The site on this hydrogenase maturation protease from Terriglobia posed a mixed chemical problem. Its strands and an adjoining helical stretch presented nonpolar side chains beside several arginines, so a binder had to cover greasy surface while accommodating positive charge. Structures and outcomes alike were computed, so every statement about binding here is a prediction from a modelled interface, not a measurement.

Target sequence: MARVLIICYGNPLRCDDSLGWRAAEELGKQFSGPEIEVLTCHQLTIELAAVLSTADAAFFIDATRDGEPGELTCKPVVAASLTPALTHSLTPAAVLALAAQLYGGVPRAFEFTVCGECFDHGEKLSPRVQARLPRPTAVVSRAARLNAIK

Starting minibinder, 87 residues: QITKEEILEFLKEKFLSGDNWYFKIKIELIEEIIEDGGDDEEDDKLLKSLLKNFLDYLDKLYKDKKGEKSNKKNKEIKKFIEEFLNQ

This is the structural model for those sequences.
């Protein structure tokens, strides 16, 4: 039973949209125990809400198209803003709202995004995004360890 | 005049003893950037962006929460961070 979830998502066949999967490769080498779990998926799903409802903290990692290429953004994720227009792809805020509504529990959550340069077909990160990946990976690793010991 | 180490220590002093998990996570990110270099122009840009986001979050949190005492403390904190950003 994991106290901390690290949720890495995106399309591994779309250049910089694979950032979450590349981060998960590094984080997965560091975390194999039951306290901290690294999850990968192509997109967030309703099934994830059940898993999230039992965790103390969640760290979402993905690419964004917004901003300057290589720019790291980190911000809190709040479950309170579920709109009636549920789309085919859930956001972190939406899946947290589902965790609260369906299962009565929601972790503290933080989102790390890196602005990508390339979202075309391709399995490789662009050089700038590749160079920036260590920072969010290191911060998430540090934060996860502190929250698990607690 | 304000060094990166001084701004980091200031943020830790003001926010680590509190209960706001989101400030603690932002401070961890800032610490990682400072410890891992800081002579890279991209790292300086990132640090400034994180501090501006910190100010924005501080404004939202305290604008909606409490009265004049919190605003006075927040103003002093904002001034110190802004001084670092503007040097």
């Amino acid at each position: 039973m994991a106290r901390v979830l690290i949720i890495c998502y995106g399309n591994p066949l779309r250049c910089d949209d694979s950032l979450g999967w590349r981060a998960a490769e590094e984080l997965g080498k560091q975390f194999s125990g039951p306290e901290i779990e690294v999850l990968t998926c192509h997109q967030l799903t309703i099934e994830l809400a059940a898993v999230l409802s039992t965790a103390d903290a969640a760290f979402f990692i993905d690419a964004t198209r917004d901003g300057e290429p290589g720019e790291l953004t980190c911000k809190p994720v709040v479950a309170a803003s579920l709109t009636p227009a549920l789309t085919h792809s859930l956001t972190p805020a939406a899946v947290l709202a589902l965790a609260a509504q369906l299962y009565g529990g929601v972790p503290r959550a933080f989102e790390f995004t890196v602005c990508g340069e390339c979202f075309d077909h391709g399995e490789k990160l662009s050089p700038r995004v590749q160079a920036r990946l260590p920072r969010p990976t290191a911060v998430v690793s540090r934060a996860a360890r502190l929250n698990a010991i607690k | 005049q304000i060094t990166k180490e001084e701004i980091l220590e200031f943020l830790k002093e003001k926010f680590l003893s509190g209960d706001n998990w989101y400030f603690k996570i932002k401070i961890e990110l800032i610490e990682e950037i400072i410890e891992d270099g800081g002579d890279d122009e991209e790292d300086d840009k990132l640090l400034k962006s994180l501090l501006k986001n910190f100010l924005d979050y501080l404004d939202k949190l305290y604008k909606d929460k409490k009265g004049e005492k919190s605003n006075k403390k927040n103003k002093e904190i904002k001034k110190f961070i802004e001084e670092f950003l503007n040097q």

The starting design, the first baseline, met the target with its second and third helices. Every change below was made to the binder.

Trial 1 changed leucine 29 to glutamate and lysine 45 to leucine, and the calculation strongly disfavored the pair. In helix 2, Leu29 had rested on the target's Leu72, Cys74 and Val139, while Lys45 in helix 3 had formed a salt bridge with the target's Glu68. The variant could not be placed reliably. Burying a carboxylate may have been costly, but so may losing the bridge.

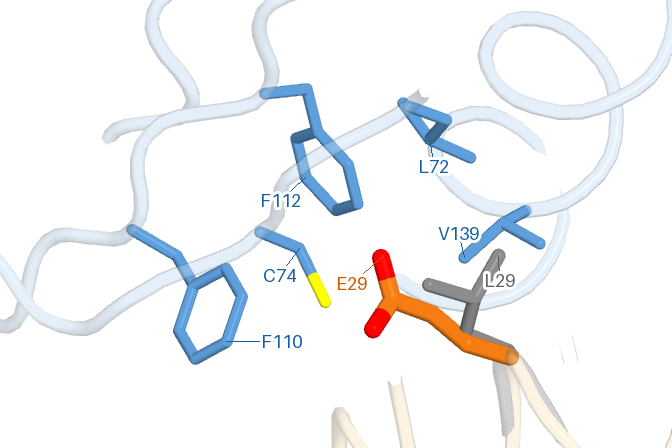
Leucine 29 to glutamate, overlaid on the earlier pose near Leu72, Cys74 and Val139, with the old side chain gray, the new one orange and target residues blue. Only one of the repeated predictions is pictured each time, with dashes for its possible hydrogen bonds; the text goes by what most predictions agree on, which may be fewer bonds.

Trial 2, leucine 29 to lysine with glutamate 32 to proline, gave a far poorer predicted binder. Glu32 had lain against the target's Ala138 and Val139 and paired with its Arg142. Again no dependable binding arrangement emerged. Charge on a nonpolar patch and a helix-breaking proline were both plausible causes.

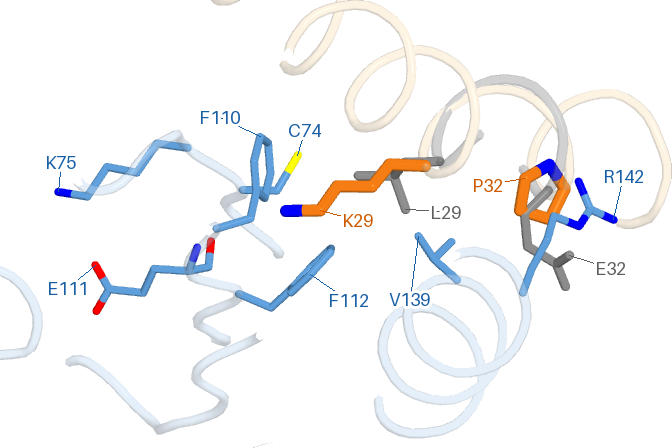
Leucine 29 to lysine and glutamate 32 to proline, overlaid on the earlier pose near the target's Cys74, Val139 and Arg142.

In trial 3, glutamate 31 to alanine was favored and entered the baseline. A salt bridge to the target's Arg142 gave way to a glancing contact, but three other binder glutamates already engaged that arginine, so the bridge was probably redundant. The binder's Ile25 also reached the target's Ala143, and its Glu32 paired with Arg135, although its Lys26 lost a backbone hydrogen bond.

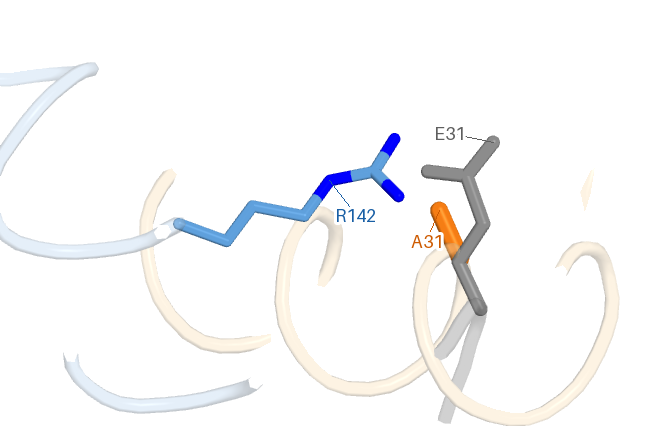
Glutamate 31 to alanine beside the target's Arg142.

Leucine 46 to methionine, in trial 4, made a poorer predicted binder. Both side chains reached from helix 3 to the target's Leu72 and Arg135. The binder gained two hydrogen bonds elsewhere, while its Leu50 left the target's Cys74, so the contacts offered no clear explanation.

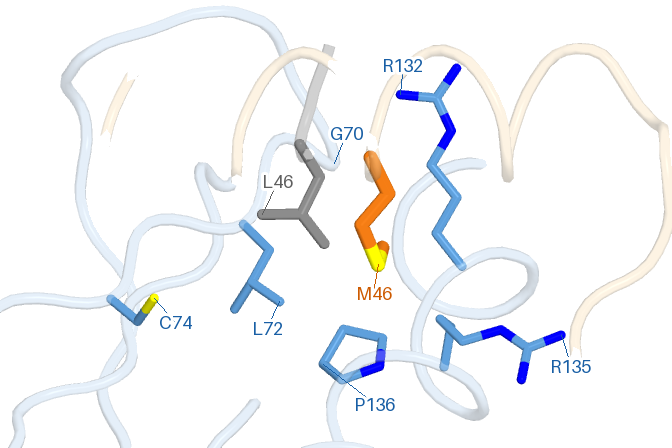
Leucine 46 to methionine near the target's Leu72 and Arg135.

Trial 5 combined tryptophan 21 to lysine with tyrosine 22 to histidine and was heavily disfavored. In helix 2, Trp21 had covered the target's Phe59, Arg108, Ala109 and Phe110 and hydrogen-bonded to Asn147, while Tyr22 had touched its Pro76, Arg108 and Phe110. The variant's placement was uncertain, perhaps because so much ring surface had gone.

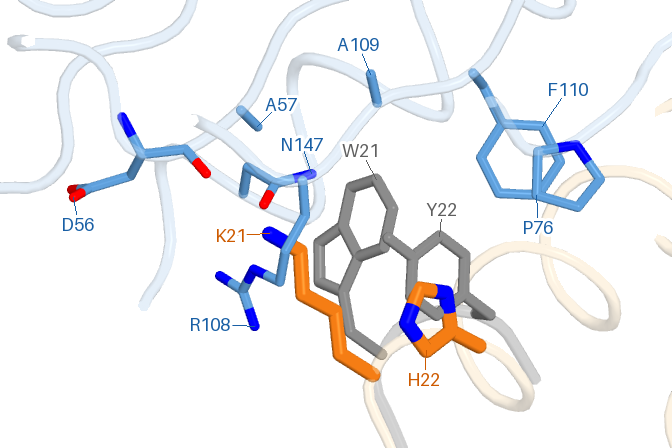
Tryptophan 21 to lysine and tyrosine 22 to histidine, overlaid on the earlier pose near the target's Pro76, Arg108 and Phe110.

The calculation disfavored trial 6, glutamate 35 to leucine with lysine 45 to tyrosine. Salt bridges to the target's Arg142 and Glu68 both disappeared. Leu35 found no lasting partner and Tyr45 leaned on the target's Glu71, apparently too little compensation.

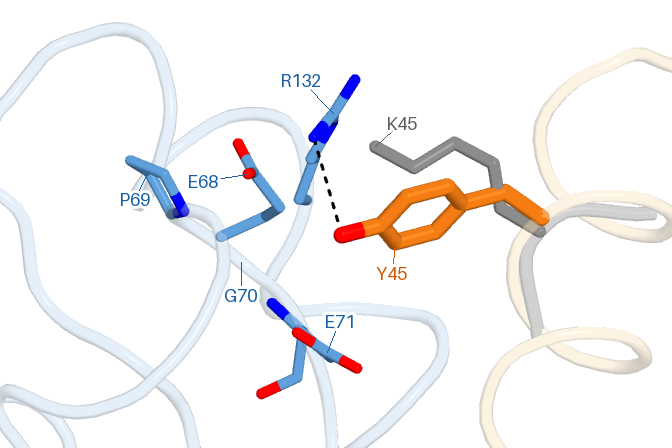
Lysine 45 to tyrosine near the target's Glu68 and Glu71, with the old binder overlaid on the new pose.

Trial 7 took tryptophan 21 to leucine and isoleucine 25 to valine, producing a much poorer predicted binder. Ile25 had nestled against the target's Phe59, Phe110, Ala143 and Leu146, next to the tryptophan's patch. Both replacements were nonpolar but smaller, and the variant had no reliable placement, suggesting that greasiness without bulk was insufficient.

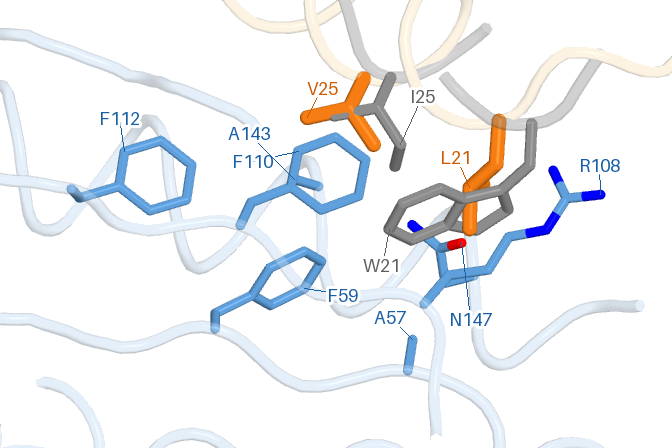
Tryptophan 21 to leucine and isoleucine 25 to valine near the target's Phe59, Phe110 and Ala143.

Lysine 26 to tyrosine and aspartate 36 to serine, in trial 8, were strongly favored, and both joined the baseline. Lys26 had touched only the target's Phe110, whereas Tyr26 also covered Pro76, a natural partner for an aromatic ring. At the other site, Asp36 had merely grazed the target's Arg135, and Ser36 hydrogen-bonded to it. Either change could have contributed.

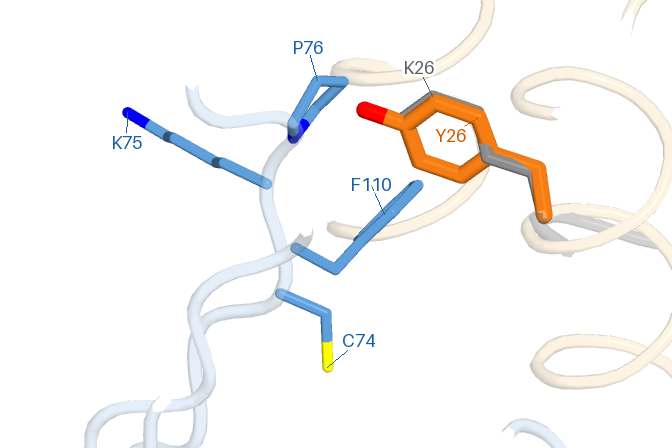
Lysine 26 to tyrosine beside the target's Pro76 and Phe110.

Trial 9, alanine 31 to arginine, yielded a poorer predicted binder. Where alanine had only brushed the target's Arg142, the new side chain pressed a positive charge against it, probably causing repulsion. The binder's Leu29 also lost contact with the target's Phe110.

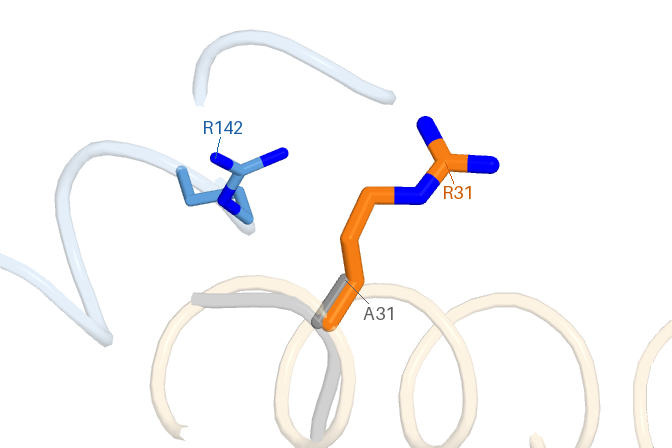
Alanine 31 to arginine beside the target's Arg142.

In trial 10, tryptophan 21 to glutamate with glutamate 42 to aspartate was sharply disfavored. Of the tryptophan's partners, Glu21 kept only the target's Arg108, adding a salt bridge to Lys150. In helix 3, Asp42 formed a bridge with the target's Arg132, which Glu42 had simply touched. The new ion pairs seemingly could not replace the lost packing.

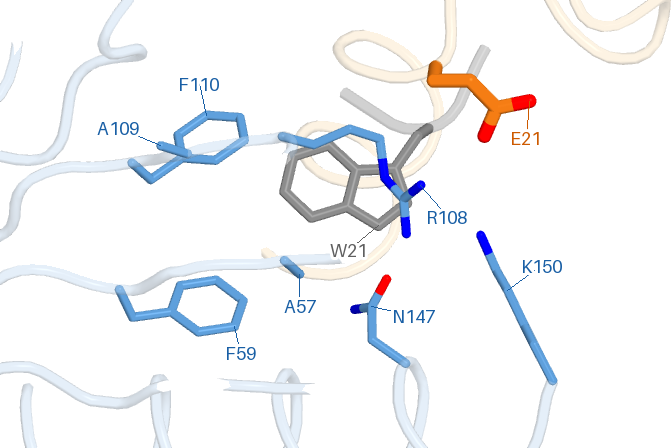
Tryptophan 21 to glutamate among the target's Phe59, Arg108, Phe110 and Lys150.

Tyrosine 22 to histidine, alone in trial 11, left predicted binding about level and was not kept. The smaller ring still met the target's Pro76 and Phe110, trading contact with Arg108 for a hydrogen bond to the Ala109 backbone. This tolerance pointed to the loss of Trp21 as the likelier problem in trial 5.

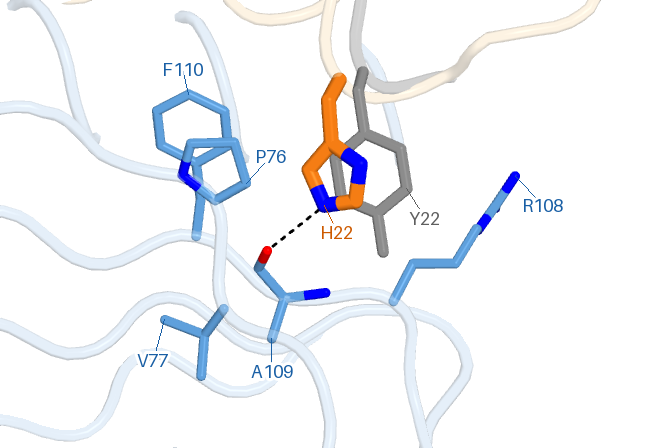
Tyrosine 22 to histidine near the target's Pro76, Ala109 and Phe110.

Trial 12 paired leucine 50 to isoleucine with asparagine 53 to glutamine, and the predicted binder was far poorer. From helix 3, Leu50 had touched the target's Cys74, while Asn53 had hydrogen-bonded to that residue's backbone and rested on Lys75. Neither replacement held a stable contact, and helix 2 lost some packing too.

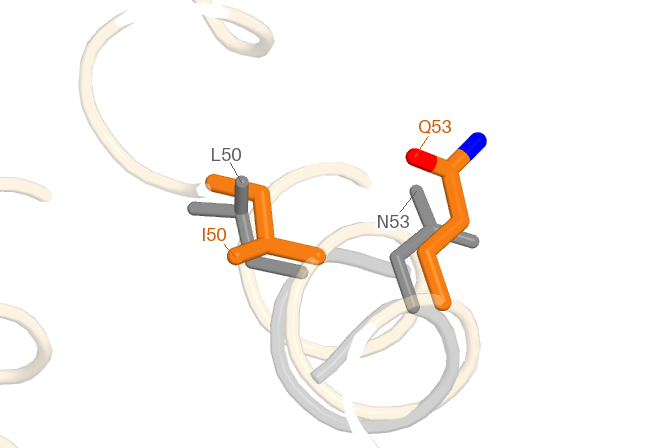
Leucine 50 to isoleucine and asparagine 53 to glutamine, with the old binder overlaid on the new pose and no target residue close enough to draw.

Leucine 29 to methionine with isoleucine 33 to valine made a better predicted binder in trial 13, and this became the baseline. Met29 kept the leucine's contacts with the target's Cys74, Phe112 and Val139 and exchanged Phe110 for Ala143, perhaps because a flexible nonpolar chain fitted well there. Val33 only skimmed the target's Arg135, on which Ile33 had rested. The binder's Tyr26 gained a hydrogen bond to the target's Cys74 backbone, while its Ser36 lost the one to Arg135.

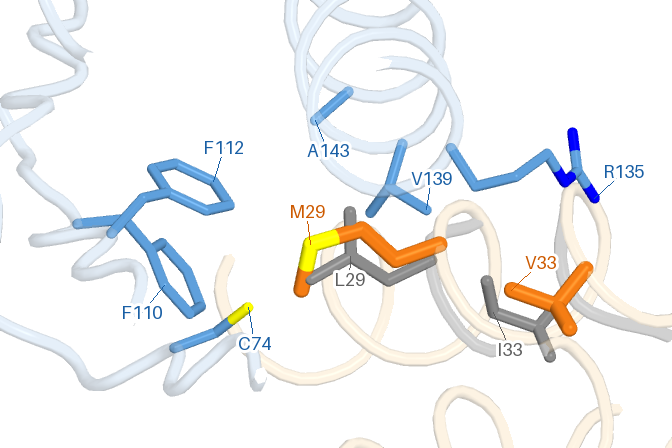
Leucine 29 to methionine and isoleucine 33 to valine near the target's Cys74, Phe112, Arg135 and Ala143.

Trial 14, tyrosine 26 to leucine with glutamate 32 to alanine, was disfavored. Leu26 gave up the hydrogen bond and the packing on the target's Pro76 and Phe110, while Ala32 lost salt bridges to its Arg135 and Arg142. The binder's Trp21 also slipped off several partners. Either change might have accounted for the decline.

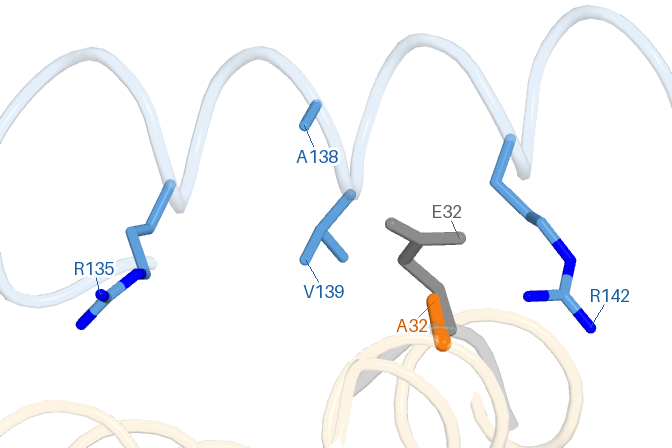
Glutamate 32 to alanine near the target's Arg135, Val139 and Arg142.

The calculation was roughly indifferent to trial 15, tyrosine 26 to phenylalanine with aspartate 43 to tyrosine, so the baseline stood. Phe26 lost the hydrogen bond but stayed on the target's Pro76 and Phe110, suggesting that the ring mattered more than the hydroxyl. Tyr43 lay against the target's Arg135 in place of a salt bridge, and the binder's Asp40 picked up that pairing.

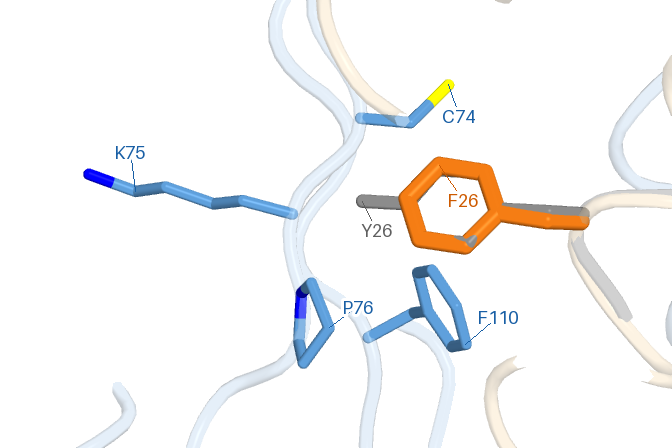
Tyrosine 26 to phenylalanine near the target's Cys74, Pro76 and Phe110.

Glutamate 42 to aspartate with leucine 50 to isoleucine, in trial 16, made little predicted difference and was not adopted. Asp42 preserved the bridge to the target's Arg132, and Ile50 settled onto its Leu72, Cys74 and Val139, which Leu50 had only grazed. Although the baseline had moved on, this implicated the other changes in trials 10 and 12, at binder positions 21 and 53.

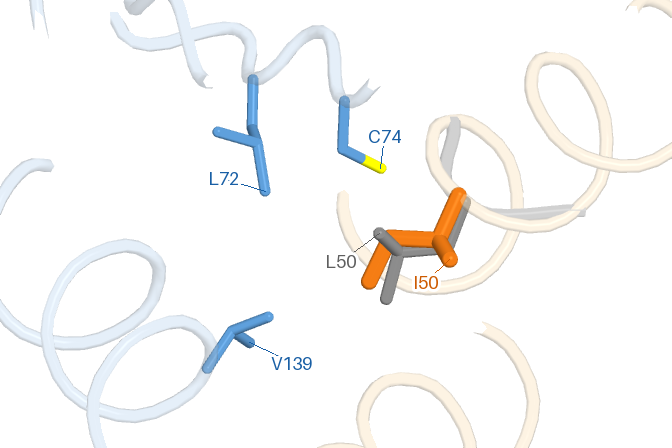
Leucine 50 to isoleucine near the target's Leu72, Cys74 and Val139.

In trial 17, tryptophan 21 to glutamine gave a far poorer predicted binder. Gln21 touched only the target's Arg108, abandoning Ala57, Phe59, Ala109, Phe110 and the hydrogen bond to Asn147. Made alone, this change showed how heavily the modelled interface relied on the indole ring.

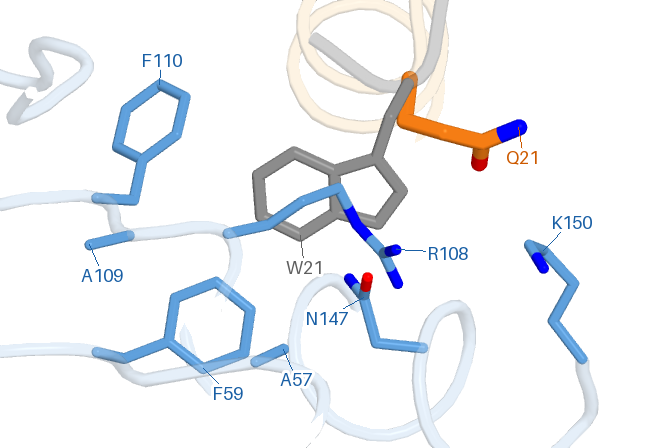
Tryptophan 21 to glutamine among the target's Phe59, Arg108, Phe110 and Asn147.

The best design was the baseline from trial 13, a far better predicted binder than the start, with a confidently modelled interface. It carried Tyr26, Met29, Ala31, Val33 and Ser36, all in helix 2.

Final sequence: QITKEEILEFLKEKFLSGDNWYFKIYIEMIAEVIESGGDDEEDDKLLKSLLKNFLDYLDKLYKDKKGEKSNKKNKEIKKFIEEFLNQ

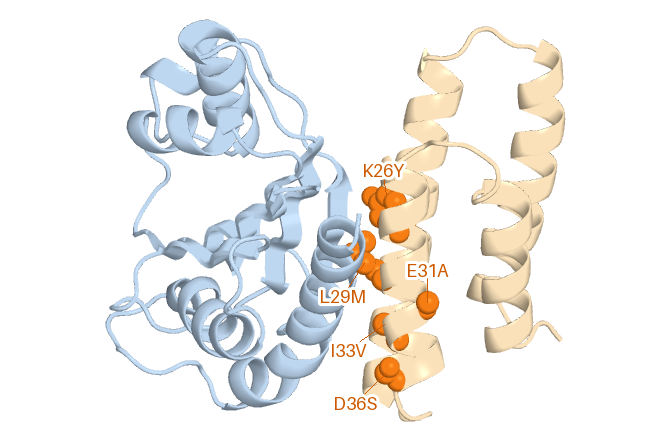
The final complex, with the target pale blue, the binder pale orange and side chains that differ from the start as orange spheres.

The predictions favored a nonpolar core built on binder Trp21 and Ile25 over the target's Phe59 and Phe110, and every variant lacking that tryptophan fared far worse. They favored rings at binder positions 22 and 26 against the target's Pro76 and Phe110, with histidine tolerated at the first and phenylalanine at the second. Methionine or leucine suited position 29, and asparagine at 53 appeared worth keeping for its hydrogen bond to the target's Cys74 backbone.

Around that core, the best design faced the target's arginines with acids at binder positions 28, 32, 35, 42 and 43, yet alanine beat glutamate at 31, so an extra salt bridge was not automatically a gain. The predictions argued against arginine at 31 and methionine at 46 and, less directly because those changes came in pairs, against charge at 29 or proline at 32.